# A nanobody interface with the CTO1 family protein C17G9.12c

A tryptophan on one helix, with two tyrosines close by, was the most distinctive feature of the site examined on C17G9.12c, a CTO1 family protein from Schizosaccharomyces pombe. Mutants of a nanobody (VHH) directed at this site were each compared with the parent sequence, meaning the best design up to that point. All structures and binding outcomes were predicted by computation, and none came from an assay.

Target sequence: MLYIVDFDETITTYDTIHLLAEAVNKPEEWSVISDKYWQEYLAWREALPHSTTLTSYLPLLGGSRYLEEASIKRIEKSQYFSGLSEGALDNIVQLITLRAGFVEFINALVPDLRVSKTIFHVLSVNWSARVIEQTLLHHTDLTADLLCVHANDFDFDTSTNTTNGRILARNASSLLMNSTDKVREFRRIVQTDAVSSPLNVVYIGDSPTDFGCLQISPISILMRSNQKYYDILSRFEDVQLVDISEFPVQKAVPGKKIIYTCSDWCAIQKAFLA

Starting nanobody sequence: QWQLVESGGGLVQAGGSLRLSCTASGFTFSNYAMGWYRQTAGNEREWVAFIGTAGDTTYADSVKGRFTISRDNAKNTVYLQMNSLKPEDTAVYYCATHRYYGYGSYFDYWGQGTPVTVSS

Predicted structure:
């Protein structure tokens, strides 16, 4: 089994990007950046046409690239994330809580990871691959050689051993900012690992940035972090939402993508590792 | 614990006015943008208005020129002044804020809502 998994609100209980901003401790400067993003996002969202299928919805989500890129550029230009030490980033790990059942699931997977019978990747639009890695290494039996994180990361100034204010791609061909970027990297991961092994691919995510990967993955799981994302998918004529307890469905409805749903990792473990 | 509590809803005749209030607690109100949303039965919540921390405002096209969002940081309160009300404005009105910086997310903290009915 090749697992490709979102981080924020899929592995973690809550979004963690705001913790990165709080570690800088300049809340008034951050509010200016955040306000501009939300103004642009709301204007873009208001202009979106109605969509009855996931297939027609996904290109519309891709149209967000310019506002997401403009947000990153504003952050870099302001130097908001300049001057963070590795220790400051590692302290964020202490504030992160994991979704119920994840530690048990991943620790049960470790023996198969060590013999390459299964493979585990994180695919995220997060800004700190370091915080993702340290969170997983701190809370689980994972070792660095068993984990691959595809995300953005802070760049470091080697003369000061602190962040230089830039956000760069890590284990990805370019910045990961939206659903289209995640699909690009999902395909790259599958092509690399599918050449070396006939593994089934599972994608697990929670939000619109995951919807592209949920459509194309052979096995797709929506972590129910928020009822509004479930509701969006439930209205699409080309989607069938199925509780993970019914895995595997024997007969798919023609023309519909099956996306399994769950609320925690205990349900995934029962379905896949029982 | 973050809380948002709406008030000021009620029954009003078409062409009338209402002022909604939303009081916030549990966070530093002045550091967060605020919004108003509305929902009719069987439909998704619809964005109505936005106000930033510096007081910049943006409105949905359906309410431009009729509704005004404002904030009083000293009272931890956001307001929606609704003028020239139409029956189409009948909905439950929610104030909202964001806690998370999210790709493709909505405002993710909501009050319980206050109902507004506009009669013909």
């Amino acid at each position: 089994m090749l697992y490709i998994v979102d981080f924020d609100e899929t592995i973690t209980t809550y979004d963690t990007i705001h913790l990165l901003a709080e570690a800088v401790n300049k809340p008034e400067e951050w509010s200016v950046i955040s306000d501009k993003y939300w103004q642009e996002y709301l204007a873009w969202r208001e202009a979106l046409p109605h969509s009855t299928t996931l297939t027609s919805y996904l290109p519309l989500l891709g149209g967000s690239r310019y506002l997401e890129e403009a947000s990153i550029k504003r952050i870099e230009k302001s130097q908001y994330f300049s001057g963070l030490s590795e220790g400051a980033l590692d302290n964020i790990v202490q504030l992160i809580t994991l979704r119920a059942g994840f530690v048990e699931f991943i620790n049960a997977l470790v023996p198969d990871l060590r013999v390459s019978k299964t493979i585990f990747h994180v695919l995220s639009v997060n800004w700190s691959a370091r915080v993702i890695e340290q969170t997983l290494l701190h809370h689980t039996d994972l070792t660095a050689d068993l984990l691959c994180v595809h995300a953005n990361d802070f760049d470091f100034d080697t003369s000061t051993n602190t962040t230089n204010g830039r956000i760069l791609a890590r284990n990805a061909s370019s910045l990961l900012m939206n659903s289209t970027d995640k699909v690009r990297e999902f395909r790259r991961i599958v092509q690399t690992d599918a050449v070396s092994s006939p593994l089934n691919v599972v994608y697990i995510g929670d939000s619109p940035t995951d919807f592209g990967c949920l459509q194309i993955s052979p096995i797709s799981i929506l972590m129910r972090s928020n009822q509004k994302y479930y509701d969006i998918l439930s209205r699409f004529e080309d989607v069938q939402l199925v509780d993970i307890s019914e895995f595997p469905v024997q007969k798919a409805v023609p023309g519909k993508k099956i996306i399994y749903t769950c609320s925690d990792w205990c349900a995934i473990q029962k379905a896949f590792l029982a | 614990q973050w809380q948002l509590v709406e008030s000021g809803g009620g029954l009003v005749q078409a062409g009338g006015s209402l002022r909604l209030s939303c009081t916030a607690s549990g966070f530093t109100f002045s550091n967060y943008a605020m919004g108003w949303y509305r929902q009719t039965a069987g439909n998704e919540r619809e964005w109505v208005a936005f106000i930033g921390t510096a007081g910049d405002t943006t409105y949905a096209d359906s309410v431009k020129g009729r509704f005004t969002i404002s904030r009083d940081n000293a009272k931890n309160t956001v307001y929606l002044q609704m003028n020239s009300l139409k029956p189409e404005d009948t909905a439950v009105y929610y104030c909202a804020t964001h806690r998370y910086y999210g790709y493709g997310s909505y405002f993710d903290y909501w009050g319980q809502g206050t109902p507004v009915t506009v009669s013909s």

Residues were numbered sequentially along each chain, without an antibody numbering scheme. In the starting model, target Trp38 was met by binder Phe50 of CDR2 and by His98 and Phe107 of CDR3.

## CDR3 and the neighboring CDR1

Thr97Arg with Tyr103Ser, both in CDR3, gave a predicted gain. Tyr103 had rested against target Glu68, Val125, Met177 and Thr209, whereas the serine stayed beside Met177 and hydrogen-bonded to its backbone. Position 97 made no steady contact in either form. A compact residue may have fitted position 103 better, although the mutations were not separated. Both were carried forward.

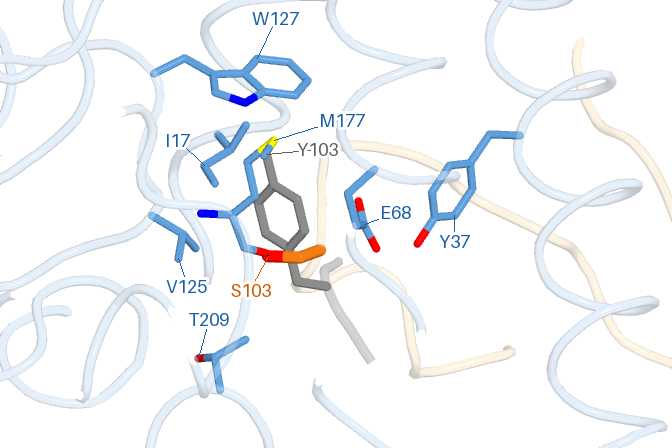
Tyr103Ser is shown near target Glu68, Val125, Met177 and Thr209, with the old side chain gray, the new one orange and target residues blue. Dashes in these pictures mark polar contacts in a single prediction; a bond that most other predictions lack is treated as absent in the text.

Arg97Thr with Phe107Glu left the predicted affinity essentially unchanged. Neither CDR3 position held a steady target contact in the mutant or in this parent sequence, so removing the phenyl ring probably cost little. The parent sequence was kept.

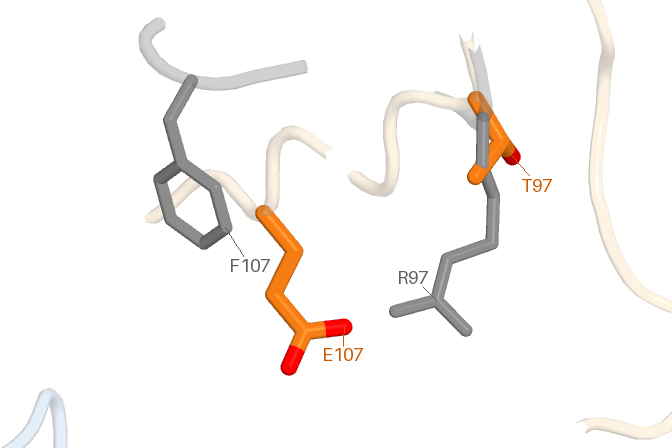
Phe107Glu and Arg97Thr are shown with the old binder laid onto the new pose and no target residue close enough to draw.

The mutant carrying Asn31Ser in CDR1 and Arg99His in CDR3 was strongly disfavored by the calculation and was discarded. His99 still touched target His18 and kept a backbone hydrogen bond to Trp38, but lacked the arginine's salt bridge with Glu22. Histidine is shorter and mostly uncharged, which could account for the loss. A backbone hydrogen bond from the new binder serine to target Ser31 evidently did not compensate.

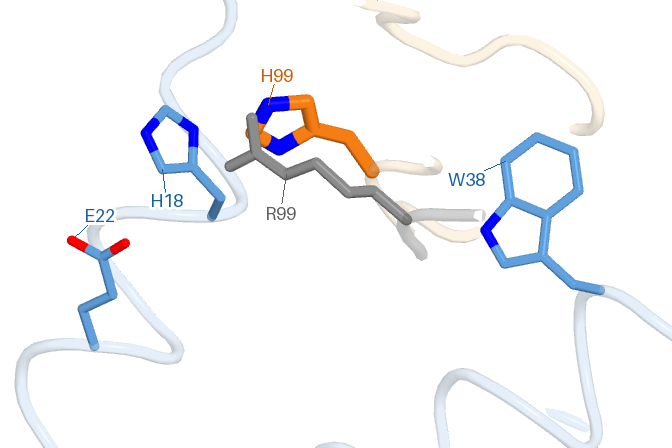
Arg99His is shown with target His18, Glu22 and Trp38.

Asn31Tyr with Tyr101Leu underperformed in silico and was not retained. Binder Tyr101 had spanned target Asp15, Ile17 and His18, of which leucine reached only Asp15, and framework Glu44 lost its salt bridge with target Arg235. These losses may have outweighed the contacts of binder Tyr31 with target Pro27 and Ser31.

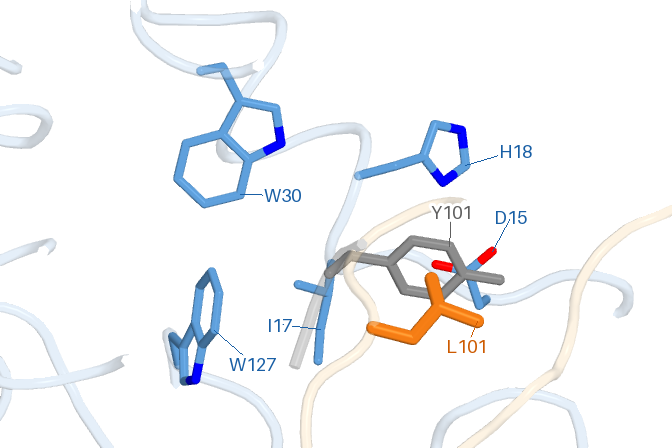
Tyr101Leu is shown with target Asp15, Ile17, His18, Trp30 and Trp127.

Arg97Thr combined with Gly104Lys was expected to reduce affinity, so the parent sequence stood. Where glycine had made no steady contact, lysine formed salt bridges with target Asp6 and Asp206 and a hydrogen bond to the Asp8 backbone. However, binder Arg99 lost contact with target His18, and binder Tyr100 with target Ile33 and Ile75. Stripping water from the charges, or restricting a flexible loop, may have cost more than the ion pairs returned.

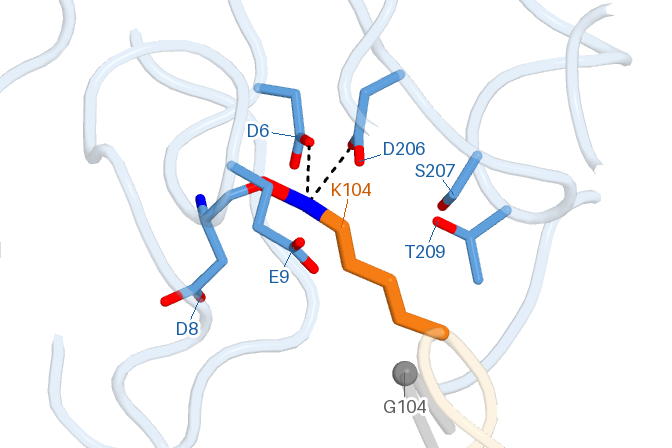
Gly104Lys is shown with target Asp6, Asp8, Glu9 and Asp206.

## CDR2 and the middle of CDR3

Asp56Glu in CDR2, together with Arg97Thr, was computed to be favorable, and the mutant became the parent sequence. Asp56 had hydrogen-bonded to target Gln39 while lying near the like charge of Asp35; glutamate only grazed Gln39. Binder Arg99 also gained hydrogen bonds to target Ser31 and the Pro27 backbone. Reduced repulsion or a resettled CDR3 could have contributed, but neither mutation could be credited alone.

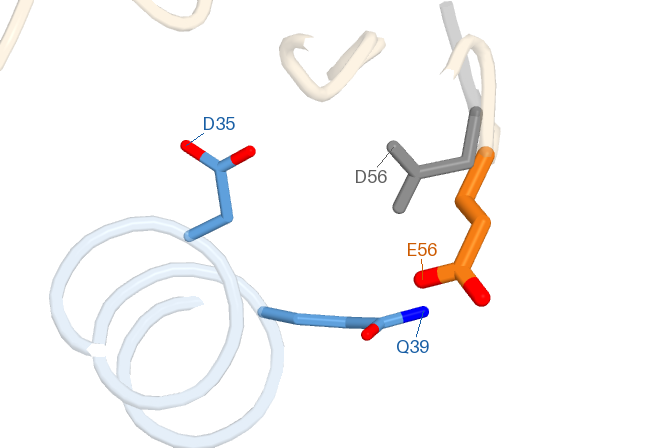
Asp56Glu is shown with target Asp35 and Gln39.

Gly52Asn, Tyr101Asp and Gly102Tyr together produced a large predicted loss and were dropped. The mutant could not be placed reliably on the target, so its contacts offered no explanation. In the parent sequence, Tyr101 lay against target His18 and Trp30, Gly52 brushed target Asp35, and Gly102 skimmed target Ile17 and Trp127. Lost aromatic packing and crowding at the glycines were both plausible causes.

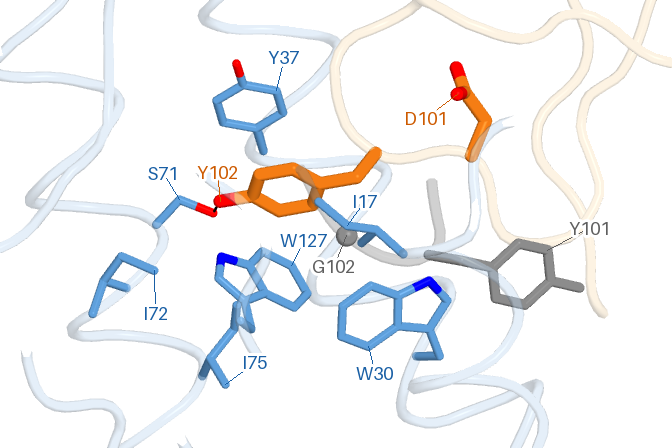
Gly102Tyr and Tyr101Asp are shown near target Ile17, Trp30, Tyr37 and Trp127, with the old binder laid onto the new pose.

The combination of Glu56Asp, Asp61Lys and Ser103Pro outperformed the parent sequence in silico and replaced it. Proline gave up the serine's hydrogen bond to target Glu68 and nestled against Glu68, Val125 and Trp127, a partly nonpolar patch suited to its ring. Binder Tyr100 now hydrogen-bonded to that glutamate. In the framework, Lys61 kept a backbone hydrogen bond to target Glu46 while removing a like charge beside it. Residue 56 remained in marginal contact with target Gln39.

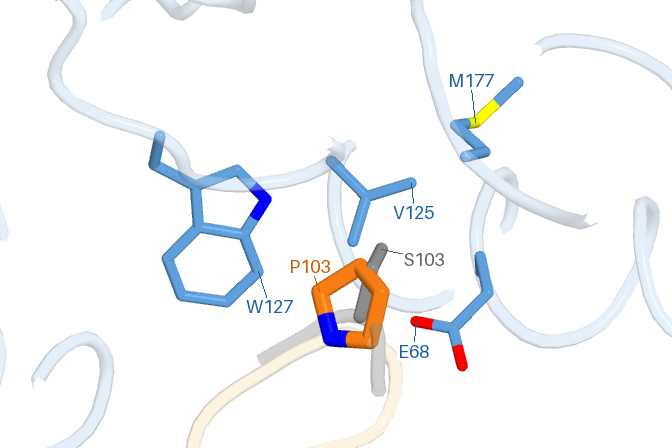
Ser103Pro is shown with target Glu68, Val125, Trp127 and Met177.

Gly35Ala in CDR1, paired with Gly104Asn, was disfavored by the calculation and set aside. Binder residue 35 had no steady contact before or after. Asn104 added hydrogen bonds to target Ser207 and Thr209, but the pose shifted, and binder Asn31, Lys61 and Arg99 lost hydrogen bonds to target Ser31, Glu46 and Pro27, respectively. As with lysine, new contacts at position 104 appeared to come at the expense of others.

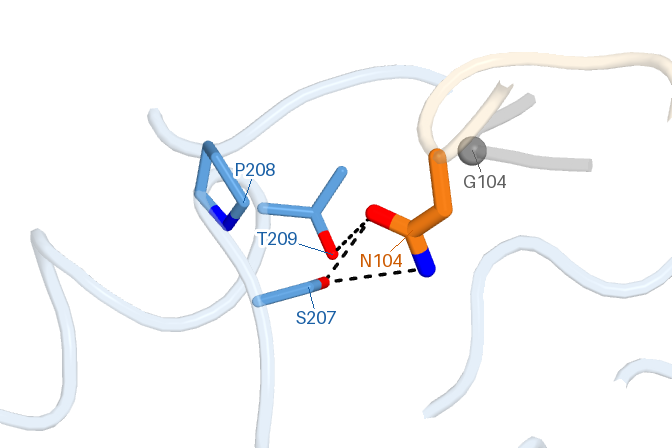
Gly104Asn is shown with target Ser207, Pro208 and Thr209.

For Gly35Ala with Pro103Ser, the result was a predicted loss, and neither was adopted. Serine recovered its hydrogen bond to the target Met177 backbone but lacked the proline's packing with Val125 and Trp127, and binder Tyr100 no longer bonded to target Glu68. This suggested that a compact, rigid ring served the position better than a hydroxyl.

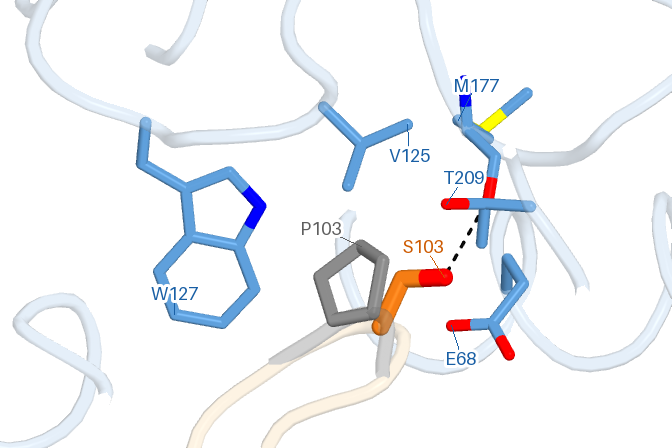
Pro103Ser is shown with target Glu68, Val125, Trp127 and Met177.

## The aromatic positions of the binding loops

Ala54Tyr, Thr58Tyr, Tyr100Gln and Phe107Lys were jointly computed to be highly unfavorable and were rejected. Tyr100 had been lodged among target Trp30, Ser34, Tyr37, Ser71 and Trp127, with hydrogen bonds to Glu68 and Ser71. In the shifted pose, glutamine instead met target Asp15 and Trp38, while residue 107 exchanged target Asp15 and His18 for Tyr14. The new CDR2 tyrosines reached target Glu28, Val32 and Gln39, apparently too little to offset the disruption of CDR3.

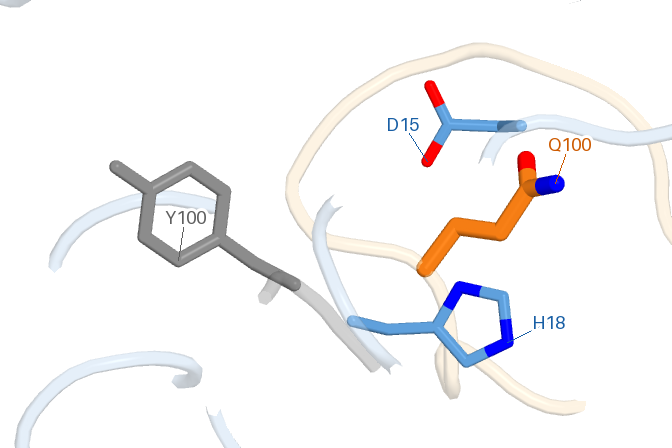
Tyr100Gln is shown with target Asp15 and His18, with the old binder laid onto the new pose.

A mutant bearing Phe50Lys, Gly52Asn, Tyr100Arg and Tyr101Asp underperformed severely in silico, leaving the parent sequence in place. No dependable binding geometry emerged. Phe50 had covered target Trp38, Gln39 and Leu42, and both binder tyrosines had touched target Trp30. Charged side chains probably suited these surfaces poorly, although individual effects could not be resolved.

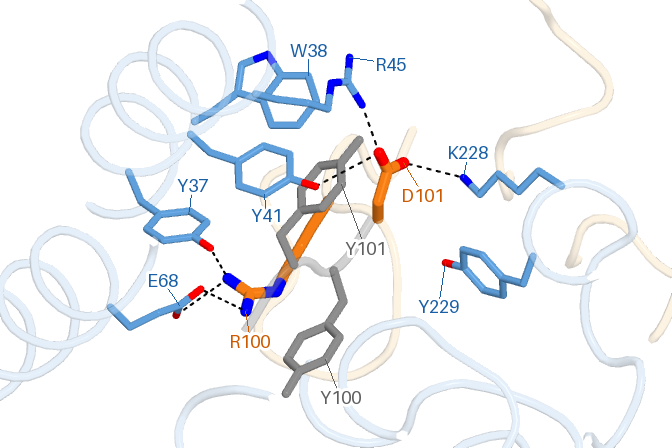
Tyr100Arg and Tyr101Asp are shown near target Tyr37, Trp38, Tyr41 and Glu68, with the old binder laid onto the new pose.

Gly35Ala with Tyr109His was neutral in the calculation and was not carried forward. Neither position engaged the target steadily in either form. The apparent tolerance of alanine pointed to Gly104Asn and Pro103Ser as the likelier causes of the earlier losses in which it had appeared.

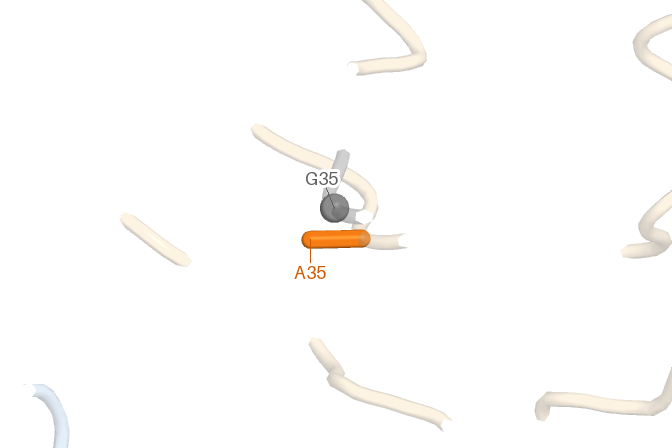
Gly35Ala is shown with no target residue close enough to draw.

Together, Gly35Ala, Tyr106His, Phe107Tyr and Asp108Gln were expected to enhance affinity slightly, and all entered the parent sequence. His106 preserved the hydrogen bond to target Tyr37 and extended its packing from Tyr37 and Trp38 to Tyr41. Tyr107 lay against target Asp15 and His18, as phenylalanine had, and added a hydrogen bond to Asp15. Gln108 settled against target Trp38, which aspartate had scarcely reached, while binder Ala35 made no steady contact. The small gain could not be assigned to any one mutation.

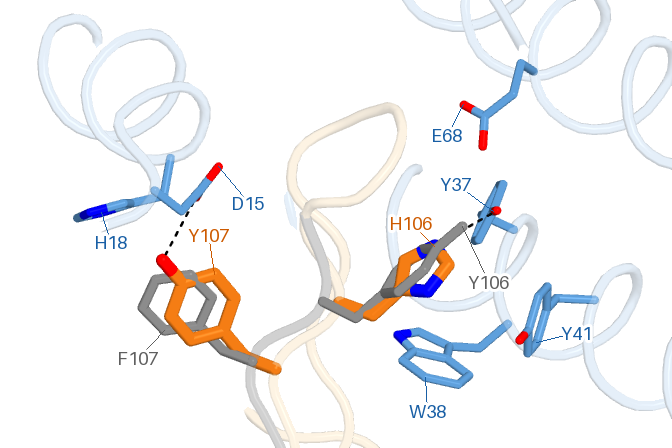
Tyr106His and Phe107Tyr are shown with target Asp15, His18, Tyr37, Trp38 and Tyr41.

Tyr109His alone made no appreciable difference to the predicted affinity, and tyrosine was kept. Neither residue had a steady target contact, and the loss of packing between binder Tyr107 and target Asp15 had no evident cost.

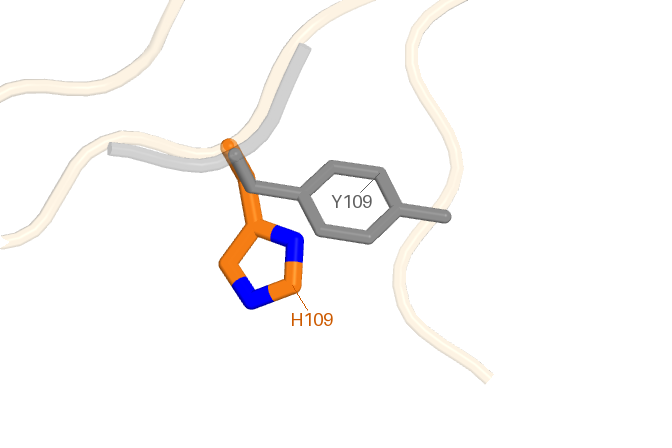
Tyr109His is shown with no target residue near enough to include.

Thr53Tyr with Tyr100Ser was computed to be unfavorable and was not adopted. Serine touched target His18 and hydrogen-bonded to Trp30, but lost the tyrosine's contacts with Tyr37, Glu68, Ser71 and Trp127. Binder Tyr53 reached target Val32 and kept a backbone hydrogen bond to Asp35, while losing the threonine's side-chain bond to that residue. Either mutation could have been responsible.

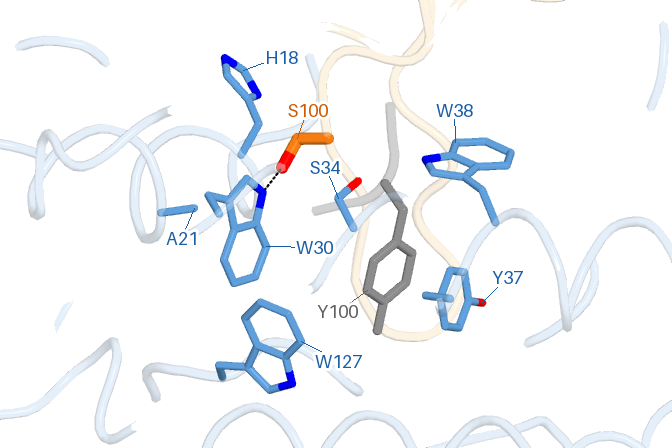
Tyr100Ser is shown with target His18, Trp30, Ser34, Tyr37 and Trp127.

## The whole interface

The best design differed from the start by Gly35Ala, Asp61Lys, Tyr103Pro, Tyr106His, Phe107Tyr and Asp108Gln. It far outperformed the starting nanobody in silico, and its interface was predicted with confidence.

Final nanobody sequence: QWQLVESGGGLVQAGGSLRLSCTASGFTFSNYAMAWYRQTAGNEREWVAFIGTAGDTTYAKSVKGRFTISRDNAKNTVYLQMNSLKPEDTAVYYCATHRYYGPGSHYQYWGQGTPVTVSS

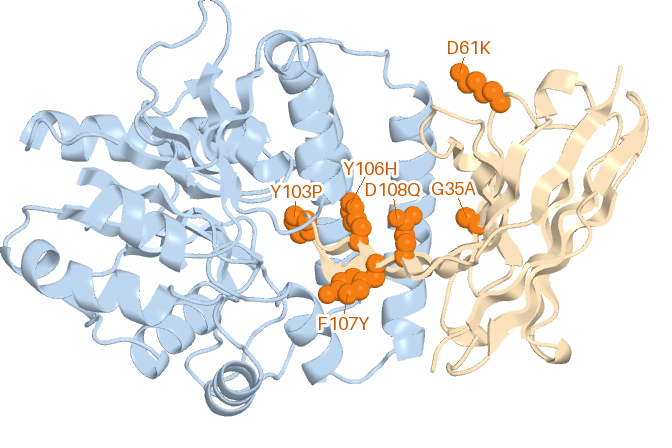
The final complex is shown with the target pale blue, the binder pale orange and side chains that differ from the start as orange spheres.

Because most mutations came in groups, the target's preferences were largely inferred. The predictions favored an aromatic core in the binder: Phe50 against target Trp38 and Leu42, Tyr101 against target His18 and Trp30, and Tyr100 packing by target Tyr37 and Trp127 while hydrogen-bonding to Glu68 and Ser71. They also favored a compact proline at binder position 103 and a long, positive arginine at 99. Around this core, the preferred design had a Thr53 hydroxyl for target Asp35, no negative charge at 61 beside target Glu46, and, on weaker evidence, hydrogen-bonding rings at 106 and 107 and a neutral amide at 108.

Binder positions 35 and 109 appeared tolerant of the changes tried. The calculations disfavored mutants that put charged or smaller residues in the aromatic core or enlarged binder Gly52, Gly102 or Gly104, even when the replacement at 104 formed new salt bridges or hydrogen bonds.